# Shaping a nanobody against a deazaflavin-dependent oxidoreductase

The target is a nitroreductase family deazaflavin-dependent oxidoreductase from Chloroflexota. The site on it is a surface of strands and loops, where small and nonpolar side chains lie among several arginines.

Target sequence: MAESIEGRLGAEPYAYLTTTGRRSGEPREIEIWFAAQGDTIYLLNGGGSKPAGAADWVRNLRALPAAIVRIGGERFTAVPRFIAGAGTEDRLARDLLFAKYQPGNAGDLVGWRETGYPVALDLRPA

Starting nanobody: DVQLQESGGGLVQAGGSLRLSCAASGSILSENIVGWWRQAPGKEREFVARIWKGDPPALADSVKGRFTISIDSAENTLALQMNRLKPEDTAVYYCFAMKERIYWGQGTQVTVSS

Co-folded model of the target and the binder:
Amino acid sequence: MAESIEGRLGAEPYAYLTTTGRRSGEPREIEIWFAAQGDTIYLLNGGGSKPAGAADWVRNLRALPAAIVRIGGERFTAVPRFIAGAGTEDRLARDLLFAKYQPGNAGDLVGWRETGYPVALDLRPA
Amino acid sequence: DVQLQESGGGLVQAGGSLRLSCAASGSILSENIVGWWRQAPGKEREFVARIWKGDPPALADSVKGRFTISIDSAENTLALQMNRLKPEDTAVYYCFAMKERIYWGQGTQVTVSS
Repeated sequence: MAESIEGRLGAEPYAYLTTTGRRSGEPREIEIWFAAQGDTIYLLNGGGSKPAGAADWVRNLRALPAAIVRIGGERFTAVPRFIAGAGTEDRLARDLLFAKYQPGNAGDLVGWRETGYPVALDLRPA
Repeated sequence: DVQLQESGGGLVQAGGSLRLSCAASGSILSENIVGWWRQAPGKEREFVARIWKGDPPALADSVKGRFTISIDSAENTLALQMNRLKPEDTAVYYCFAMKERIYWGQGTQVTVSS
């Protein structure tokens, strides 16, 4: 029986996202928080940091919308979806991330949840 | 290892057409995300189009309706048909494949004169 990424890896603390540098062409790996639903993971850009500015990983994904994601030792090919604001998936992404990380966090993540910009990654085994 | 080789670039007048080809080794085109990327001098790389088996092709908004991406399984080549070319399409075009990391070829120059 094949389980979804959510069922198998959803409790993992971090994803490792490798994007391609938009100027250099070189791989760029970061450790990042994620929340899974089915075979999709949600990431949050910014939140409590500089407004409007896309982080390098977001800019890299816009320039080449394909990435490698590693969770719990498993590797996936990923394609991004840039979620339009004020919609159902936008709210879901924020709430899933908050629910996963707030209980173990010493600080209050409400600002991060509400001011960040969610990105979805649709995953398949690499 | 992974081998990708572009061809078909050249000089063309605005409004014209070109067809780029990317010869690929082995089963790369059938098993991976593959597509086209472009870069003008001094500018950031720009996504053009991709195919992933089982999904509809994706194209950048700037080329939708003008460019078509396809795979020729018999020739094991990835193609980019570029119609109604504009000067802003001038760039080096790279075929890419995303396997354990990104691979791309040497690039082929497309120059669109006004």

All structures and binding outcomes here are computational estimates, and none has been measured. Residues are numbered sequentially along each chain, not by an antibody scheme.

The starting nanobody uses its framework as well as its three binding loops, the CDRs. Framework Glu44 forms salt bridges with target Arg22 and Arg23, while framework Trp37 and Phe47 cover target Leu64 and Pro65. CDR1 lies against target Thr77, CDR2 reaches Val79 and Arg124, and CDR3 rests on Leu64, Ala66 and Ile68. Each mutant is made from the best design so far and compared with it.

## The CDRs along the target's strands

The first mutant combines N32S, A58R and K99S. Binder Asn32 and Ala58 have no lasting target contact, and Lys99 only grazes target Ile68. This mutant is predicted to bind better and becomes the best design so far, carrying all three replacements forward. Of its new residues, only Ser99 reaches the target, brushing Ile68, Thr77 and Ala126. The contacts do not clearly explain the gain.

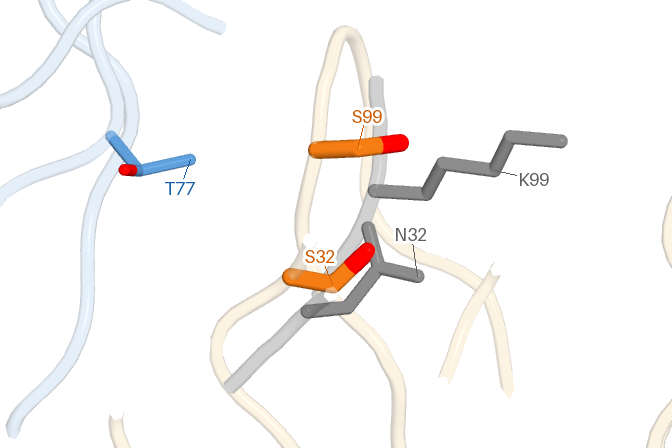
K99S and N32S with target Thr77, showing old side chains in gray, new ones in orange and the target in blue. Throughout, dashed lines are the polar contacts of just the one model drawn; the discussion ignores those that don't recur across predictions.

Next come I33V, S99D and E100R. Binder Ile33 rests on target Ala66 and Thr77, while binder Ser99 and Glu100 make only light contacts around target Ile68 and Ala126. Predicted binding is far weaker, and no reliable bound arrangement emerges. Shortening the isoleucine or rearranging the CDR3 charges could be responsible.

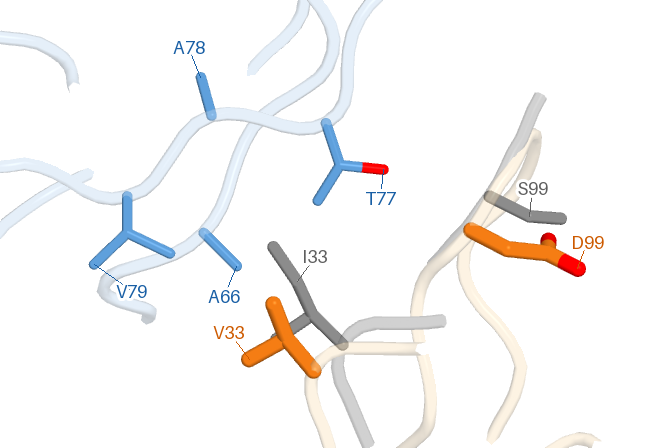
I33V and S99D with target Ala66, Thr77, Ala78 and Val79.

R50S, E100I and R101Y alter a CDR2 arginine that lies on target Val79 and two CDR3 residues that skim target Ile68. The mutant is inferior by the score. Its Ile100 settles against target Arg75 and Ala126 and its Tyr101 stays peripheral, but Ser50 loses contact with the target. Uncovering Val79 may cost more than the new packing returns.

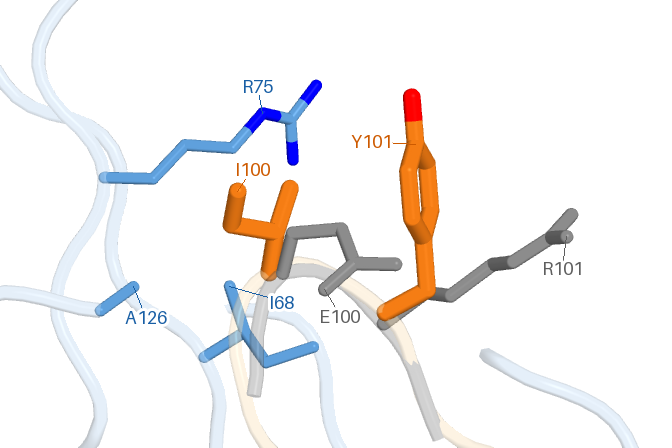
E100I and R101Y with target Ile68, Arg75 and Ala126.

R50S appears again with D55V and I102L. Binder Asp55 forms a salt bridge with target Arg124, and binder Ile102 lightly touches target Thr20 and Ile68. The combination is predicted to bind far worse. Although binder Leu102 fits against target Thr20 and Leu64, position 50 loses its contact, the Arg124 salt bridge disappears, and the framework loses its salt bridge and backbone hydrogen bond to target Arg22. These losses plausibly outweigh the added contacts.

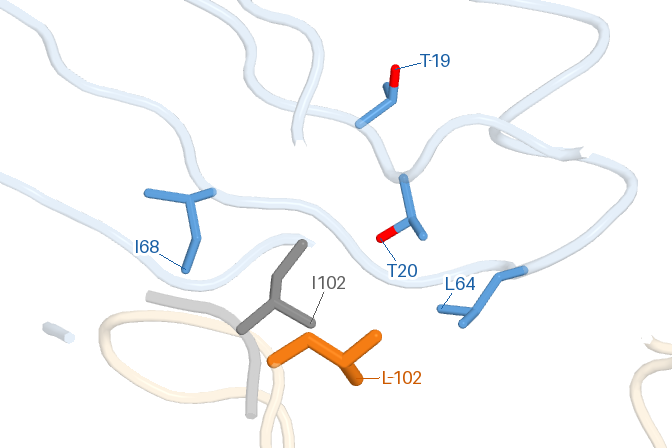
I102L with target Thr19, Thr20, Leu64 and Ile68.

I33N, D55N and S99R change the residue on target Ala66 and Thr77, the partner of target Arg124, and a serine at the interface's edge. Together they are predicted to be very harmful, leaving the nanobody's placement uncertain. Making a packing residue polar and neutralizing a salt bridge are both credible causes.

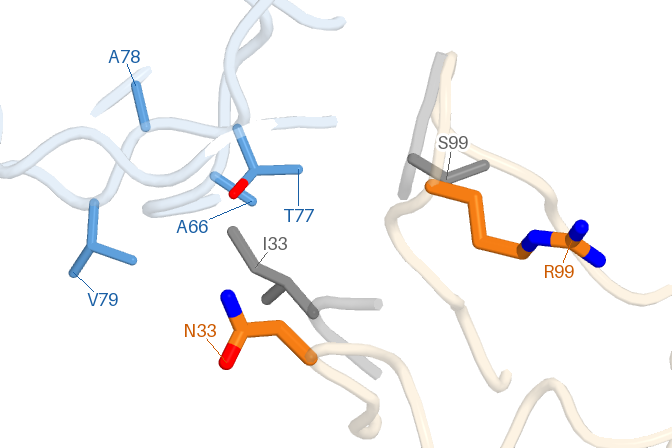
I33N and S99R with target Ala66, Thr77, Ala78 and Val79.

## The surfaces around target Ile68 and Arg124

M98I alone replaces the CDR3 methionine that spans target Ala66, Ala67 and Ile68. Predicted binding is about the same, so methionine stays. Isoleucine still covers target Ala66 and Ile68, suggesting that this patch accepts another nonpolar side chain of similar size.

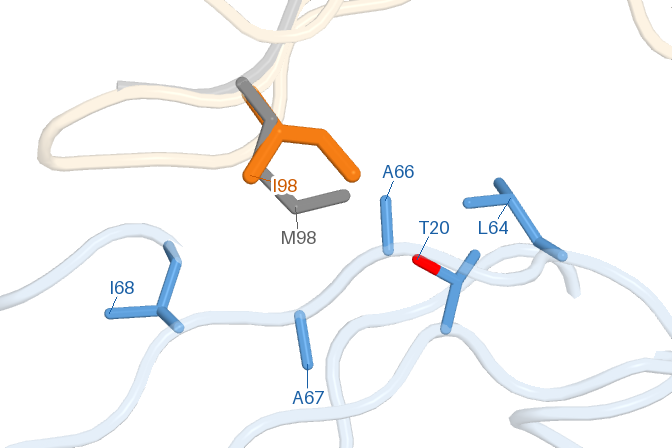
M98I with target Thr20, Leu64, Ala66, Ala67 and Ile68.

Now M98I is joined by I33T and W52R. Binder Ile33 contacts target Ala66 and Thr77, and binder Trp52 lies across target Val79, Asp122 and Arg124. This mutant is far inferior by the score and has no dependable bound model. Since M98I alone appears harmless, suspicion falls on the other two, which add polarity at packing positions and put a positive charge near target Arg124.

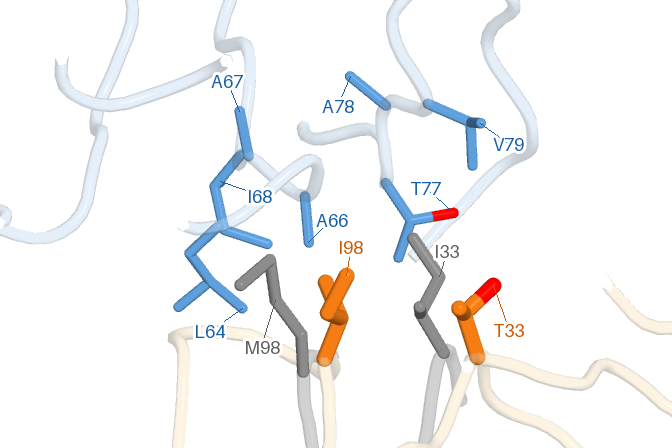
M98I and I33T with target residues including Ala66, Ile68, Thr77 and Val79.

W52L, D55V and F96D replace two CDR2 residues that meet target Arg124 and the CDR3 ring that sits on target Leu64. Predicted binding is much weaker, and the complex cannot be modelled with confidence. Less aromatic surface, a missing salt bridge and a charge beside a leucine could each contribute.

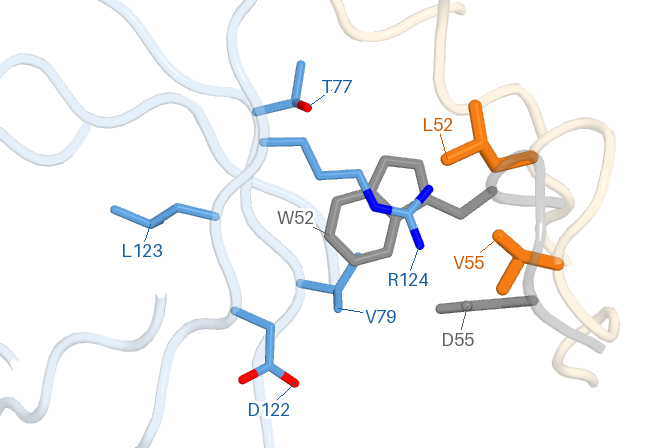
W52L and D55V, laid onto the earlier design's pose, with target Thr77, Val79, Asp122, Leu123 and Arg124.

W52E changes only the tryptophan over target Val79, Asp122 and Arg124. The replacement is predicted to be very harmful, with no convincing bound arrangement. Glutamate might seem a partner for Arg124, but it lacks the broad ring and may be repelled by Asp122. A nearby opposite charge apparently cannot make up for the packing.

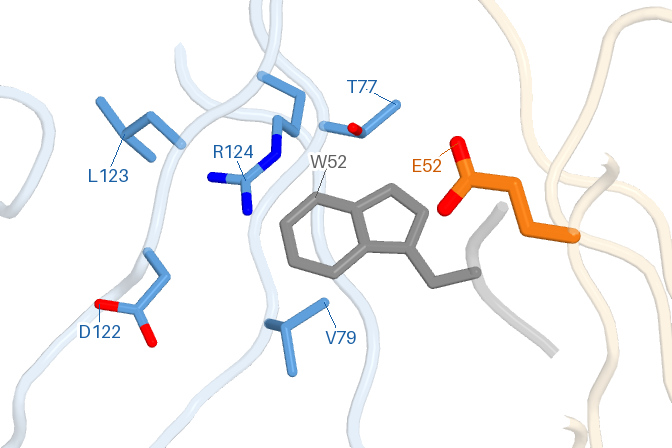
W52E with target Thr77, Val79, Asp122, Leu123 and Arg124.

R101I replaces a CDR3 arginine that just brushes target Ile68. It is predicted to be harmless, but brings no gain and is not kept. Isoleucine makes the same faint contact, so the arginine's charge probably contributes little.

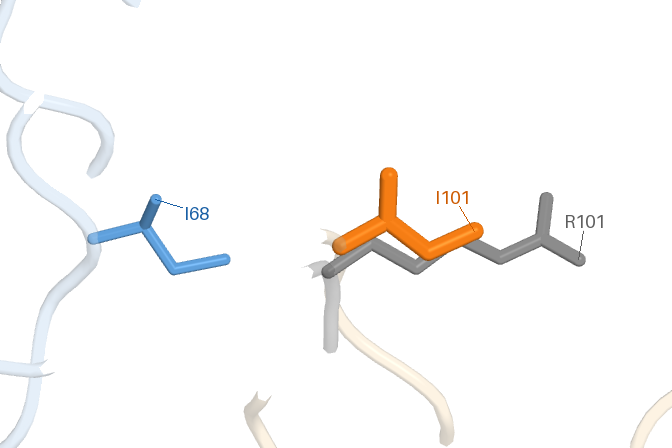
R101I with target Ile68.

R50S, F96L and M98E alter the residues covering target Val79, Leu64 and the stretch from Ala66 to Ile68, respectively. The mutant is predicted to bind far worse, and its contacts cannot be assigned reliably. It shrinks two packing side chains and puts a charge on a nonpolar patch, any of which could explain the result.

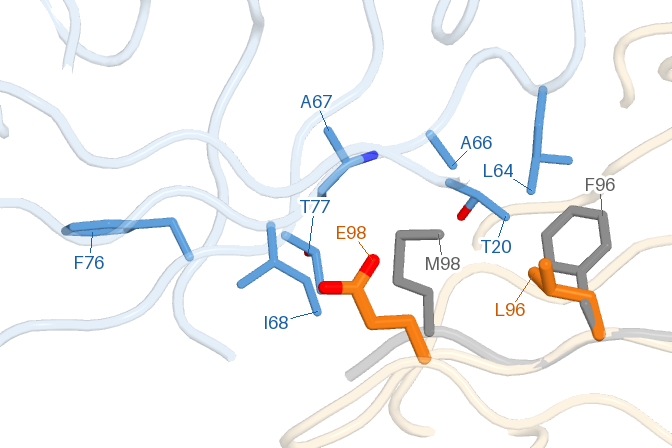
M98E and F96L, laid onto the earlier design's pose, with target residues including Leu64, Ala66, Ala67 and Ile68.

D55Y exchanges only the aspartate paired with target Arg124. Predicted binding is weaker. The tyrosine leans on that arginine, and binder Arg50 gains a hydrogen bond to the backbone of target Pro65, but neither seems to repay the lost charge pairing.

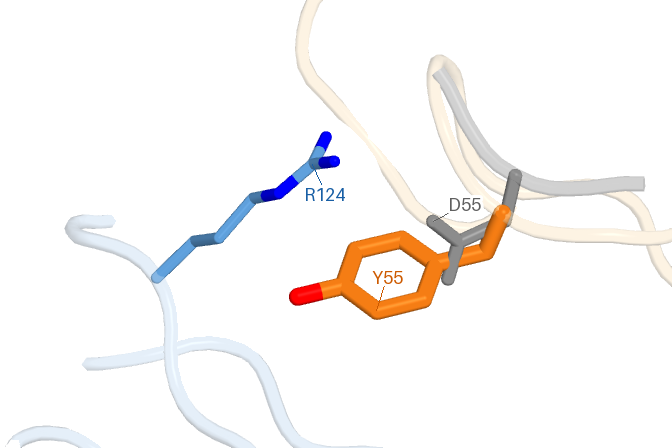
D55Y with target Arg124.

R101S returns to the binder arginine at the fringe of target Ile68. The mutant is level by the score and is not carried forward. Serine also grazes Ile68, again suggesting that arginine does little here.

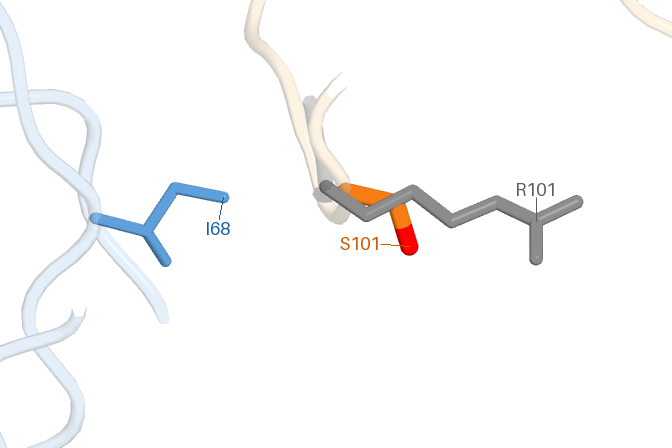
R101S with target Ile68.

Another mutant brings together W52Y, R101G and I102F. Binder Trp52 covers target Val79, Asp122 and Arg124, while binder Arg101 and Ile102 both skim target Ile68. It is predicted to bind far worse, and where it would sit on the target is unclear. Tyrosine may be too small to stand in for tryptophan, glycine may loosen CDR3, or phenylalanine may crowd the interface.

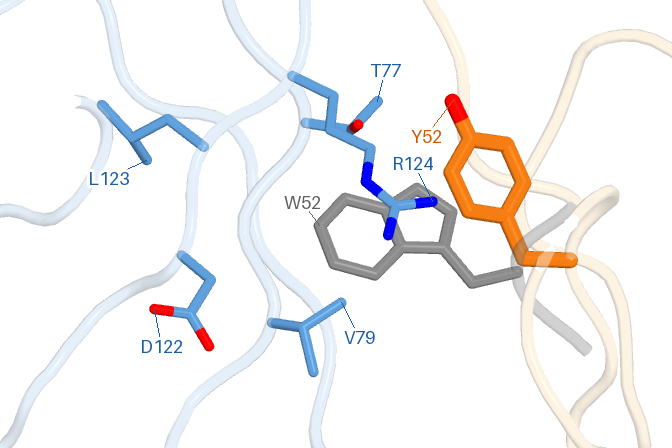
W52Y with target Thr77, Val79, Asp122, Leu123 and Arg124.

K53R changes a CDR2 lysine whose backbone forms a hydrogen bond with target Arg124. Predicted binding is essentially unchanged, and lysine is retained. The bond persists with arginine, as expected for an interaction made by the main chain.

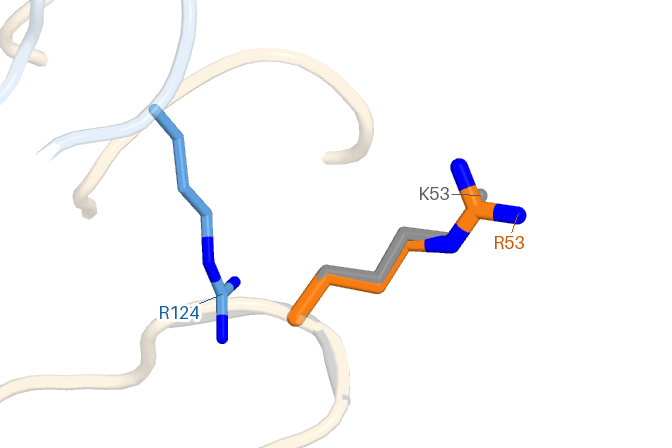
K53R with target Arg124.

## Around target Pro65, Arg75 and Val79

R50Y alone replaces the CDR2 arginine resting on target Val79. The mutant is superior by the score and becomes the best design so far. Tyrosine keeps the Val79 contact and also lies against target Pro65. Nearby, binder Arg58 now meets that proline too, and binder Trp52 gains a hydrogen bond to target Thr77. An aromatic ring probably suits the nonpolar proline and valine better than a flexible, charged arginine does, whereas the serine tried earlier seems too short to reach either.

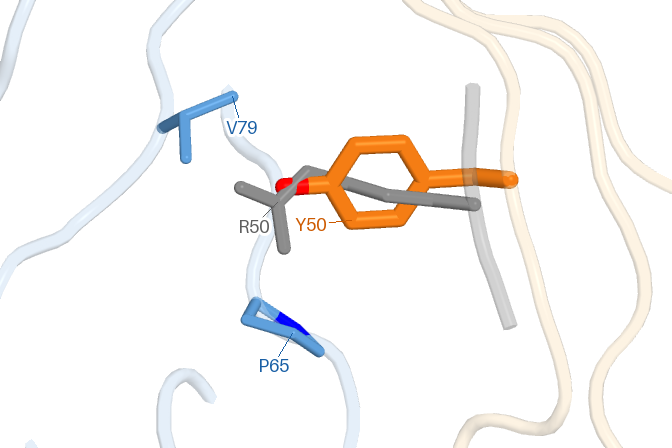
R50Y with target Pro65 and Val79.

E31L, R101F and I102M follow. Binder Glu31, in CDR1, has no lasting target contact, Arg101 brushes target Ile68, and binder Ile102 sits loosely near target Thr18, Thr19, Thr20, Pro27 and Ile68. Predicted binding is far stronger, and all three replacements enter the best design so far.

Binder Met102 now fits closely against target Thr18, Thr19, Pro27 and Ile68, and binder Phe101 lies on target Arg75, while Leu31 stays clear of the target. Hydrogen bonds also appear from binder Ser32 to target Thr77 and from binder Tyr50 to the backbone of target Pro65. Unbranched methionine may follow this surface more closely than isoleucine can, and an aromatic ring can pack well against arginine. Because the replacements arrive together, none can be credited alone.

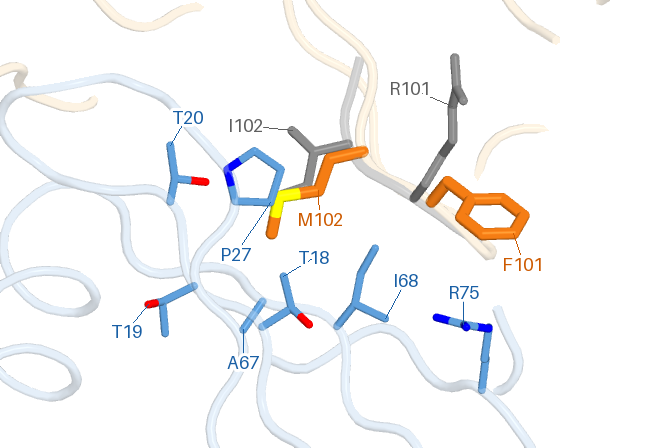
I102M and R101F with target residues including Thr18, Thr19, Pro27, Ile68 and Arg75.

I33T, M98Y and E100F change the isoleucine on target Thr77, the methionine over target Ala66 to Ile68, and a glutamate that now rests on target Arg75 and Ala126, its backbone hydrogen-bonded to that arginine. The mutant is far inferior by the score and is not kept. Its Tyr98 covers the same patch and adds a hydrogen bond to target Thr20, but its Thr33 makes only glancing contacts, and its Phe100 keeps the packing without the backbone bond. Looser CDR1 packing and bulkier rings that shift CDR3 may outweigh the new hydrogen bond.

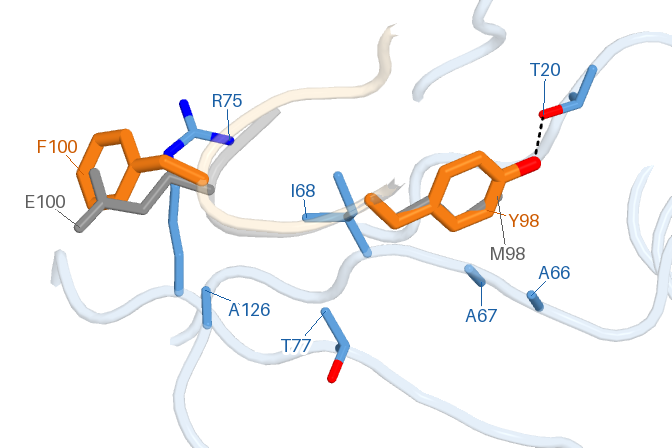
M98Y and E100F with target residues including Thr20, Ala66, Ile68, Arg75 and Ala126.

## The whole interface

The best design overall carries E31L, N32S, R50Y, A58R, K99S, R101F and I102M. It is predicted to bind far better than the starting nanobody, and its interface is modelled with confidence.

Final nanobody: DVQLQESGGGLVQAGGSLRLSCAASGSILSLSIVGWWRQAPGKEREFVAYIWKGDPPRLADSVKGRFTISIDSAENTLALQMNRLKPEDTAVYYCFAMSEFMYWGQGTQVTVSS

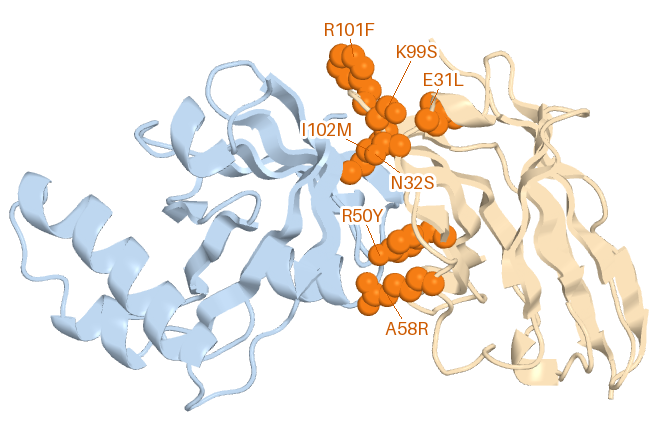
The whole final complex, with the target in pale blue, the binder in pale orange and the side chains that differ from the start as orange spheres.

In CDR2, the predictions favor tyrosine at binder position 50 over target Pro65 and Val79, tryptophan at 52 across target Val79, Asp122 and Arg124, and aspartate at 55 to pair with Arg124. Each preference is supported by a single replacement. Position 53 acts through its backbone and accepts lysine or arginine.

In CDR3, they favor a medium-sized nonpolar residue, methionine or isoleucine, at 98 over target Ala66 and Ile68. Evidence from combined replacements, which is less certain, supports phenylalanine at 96 on target Leu64, phenylalanine at 101 on target Arg75 and methionine at 102 near target Pro27, along with isoleucine at CDR1 position 33. Framework Glu44 still pairs with target Arg22 and Arg23, and framework Trp37 and Phe47 still cover target Leu64 and Pro65, though no mutant tests these positions.

The predictions argue against swapping the ring at 52 for a charge or giving up the salt bridge at 55. More tentatively, they disfavor smaller or polar residues at 33, a short side chain at 50, and acidic residues at 96 or 98, where the target offers a nonpolar surface.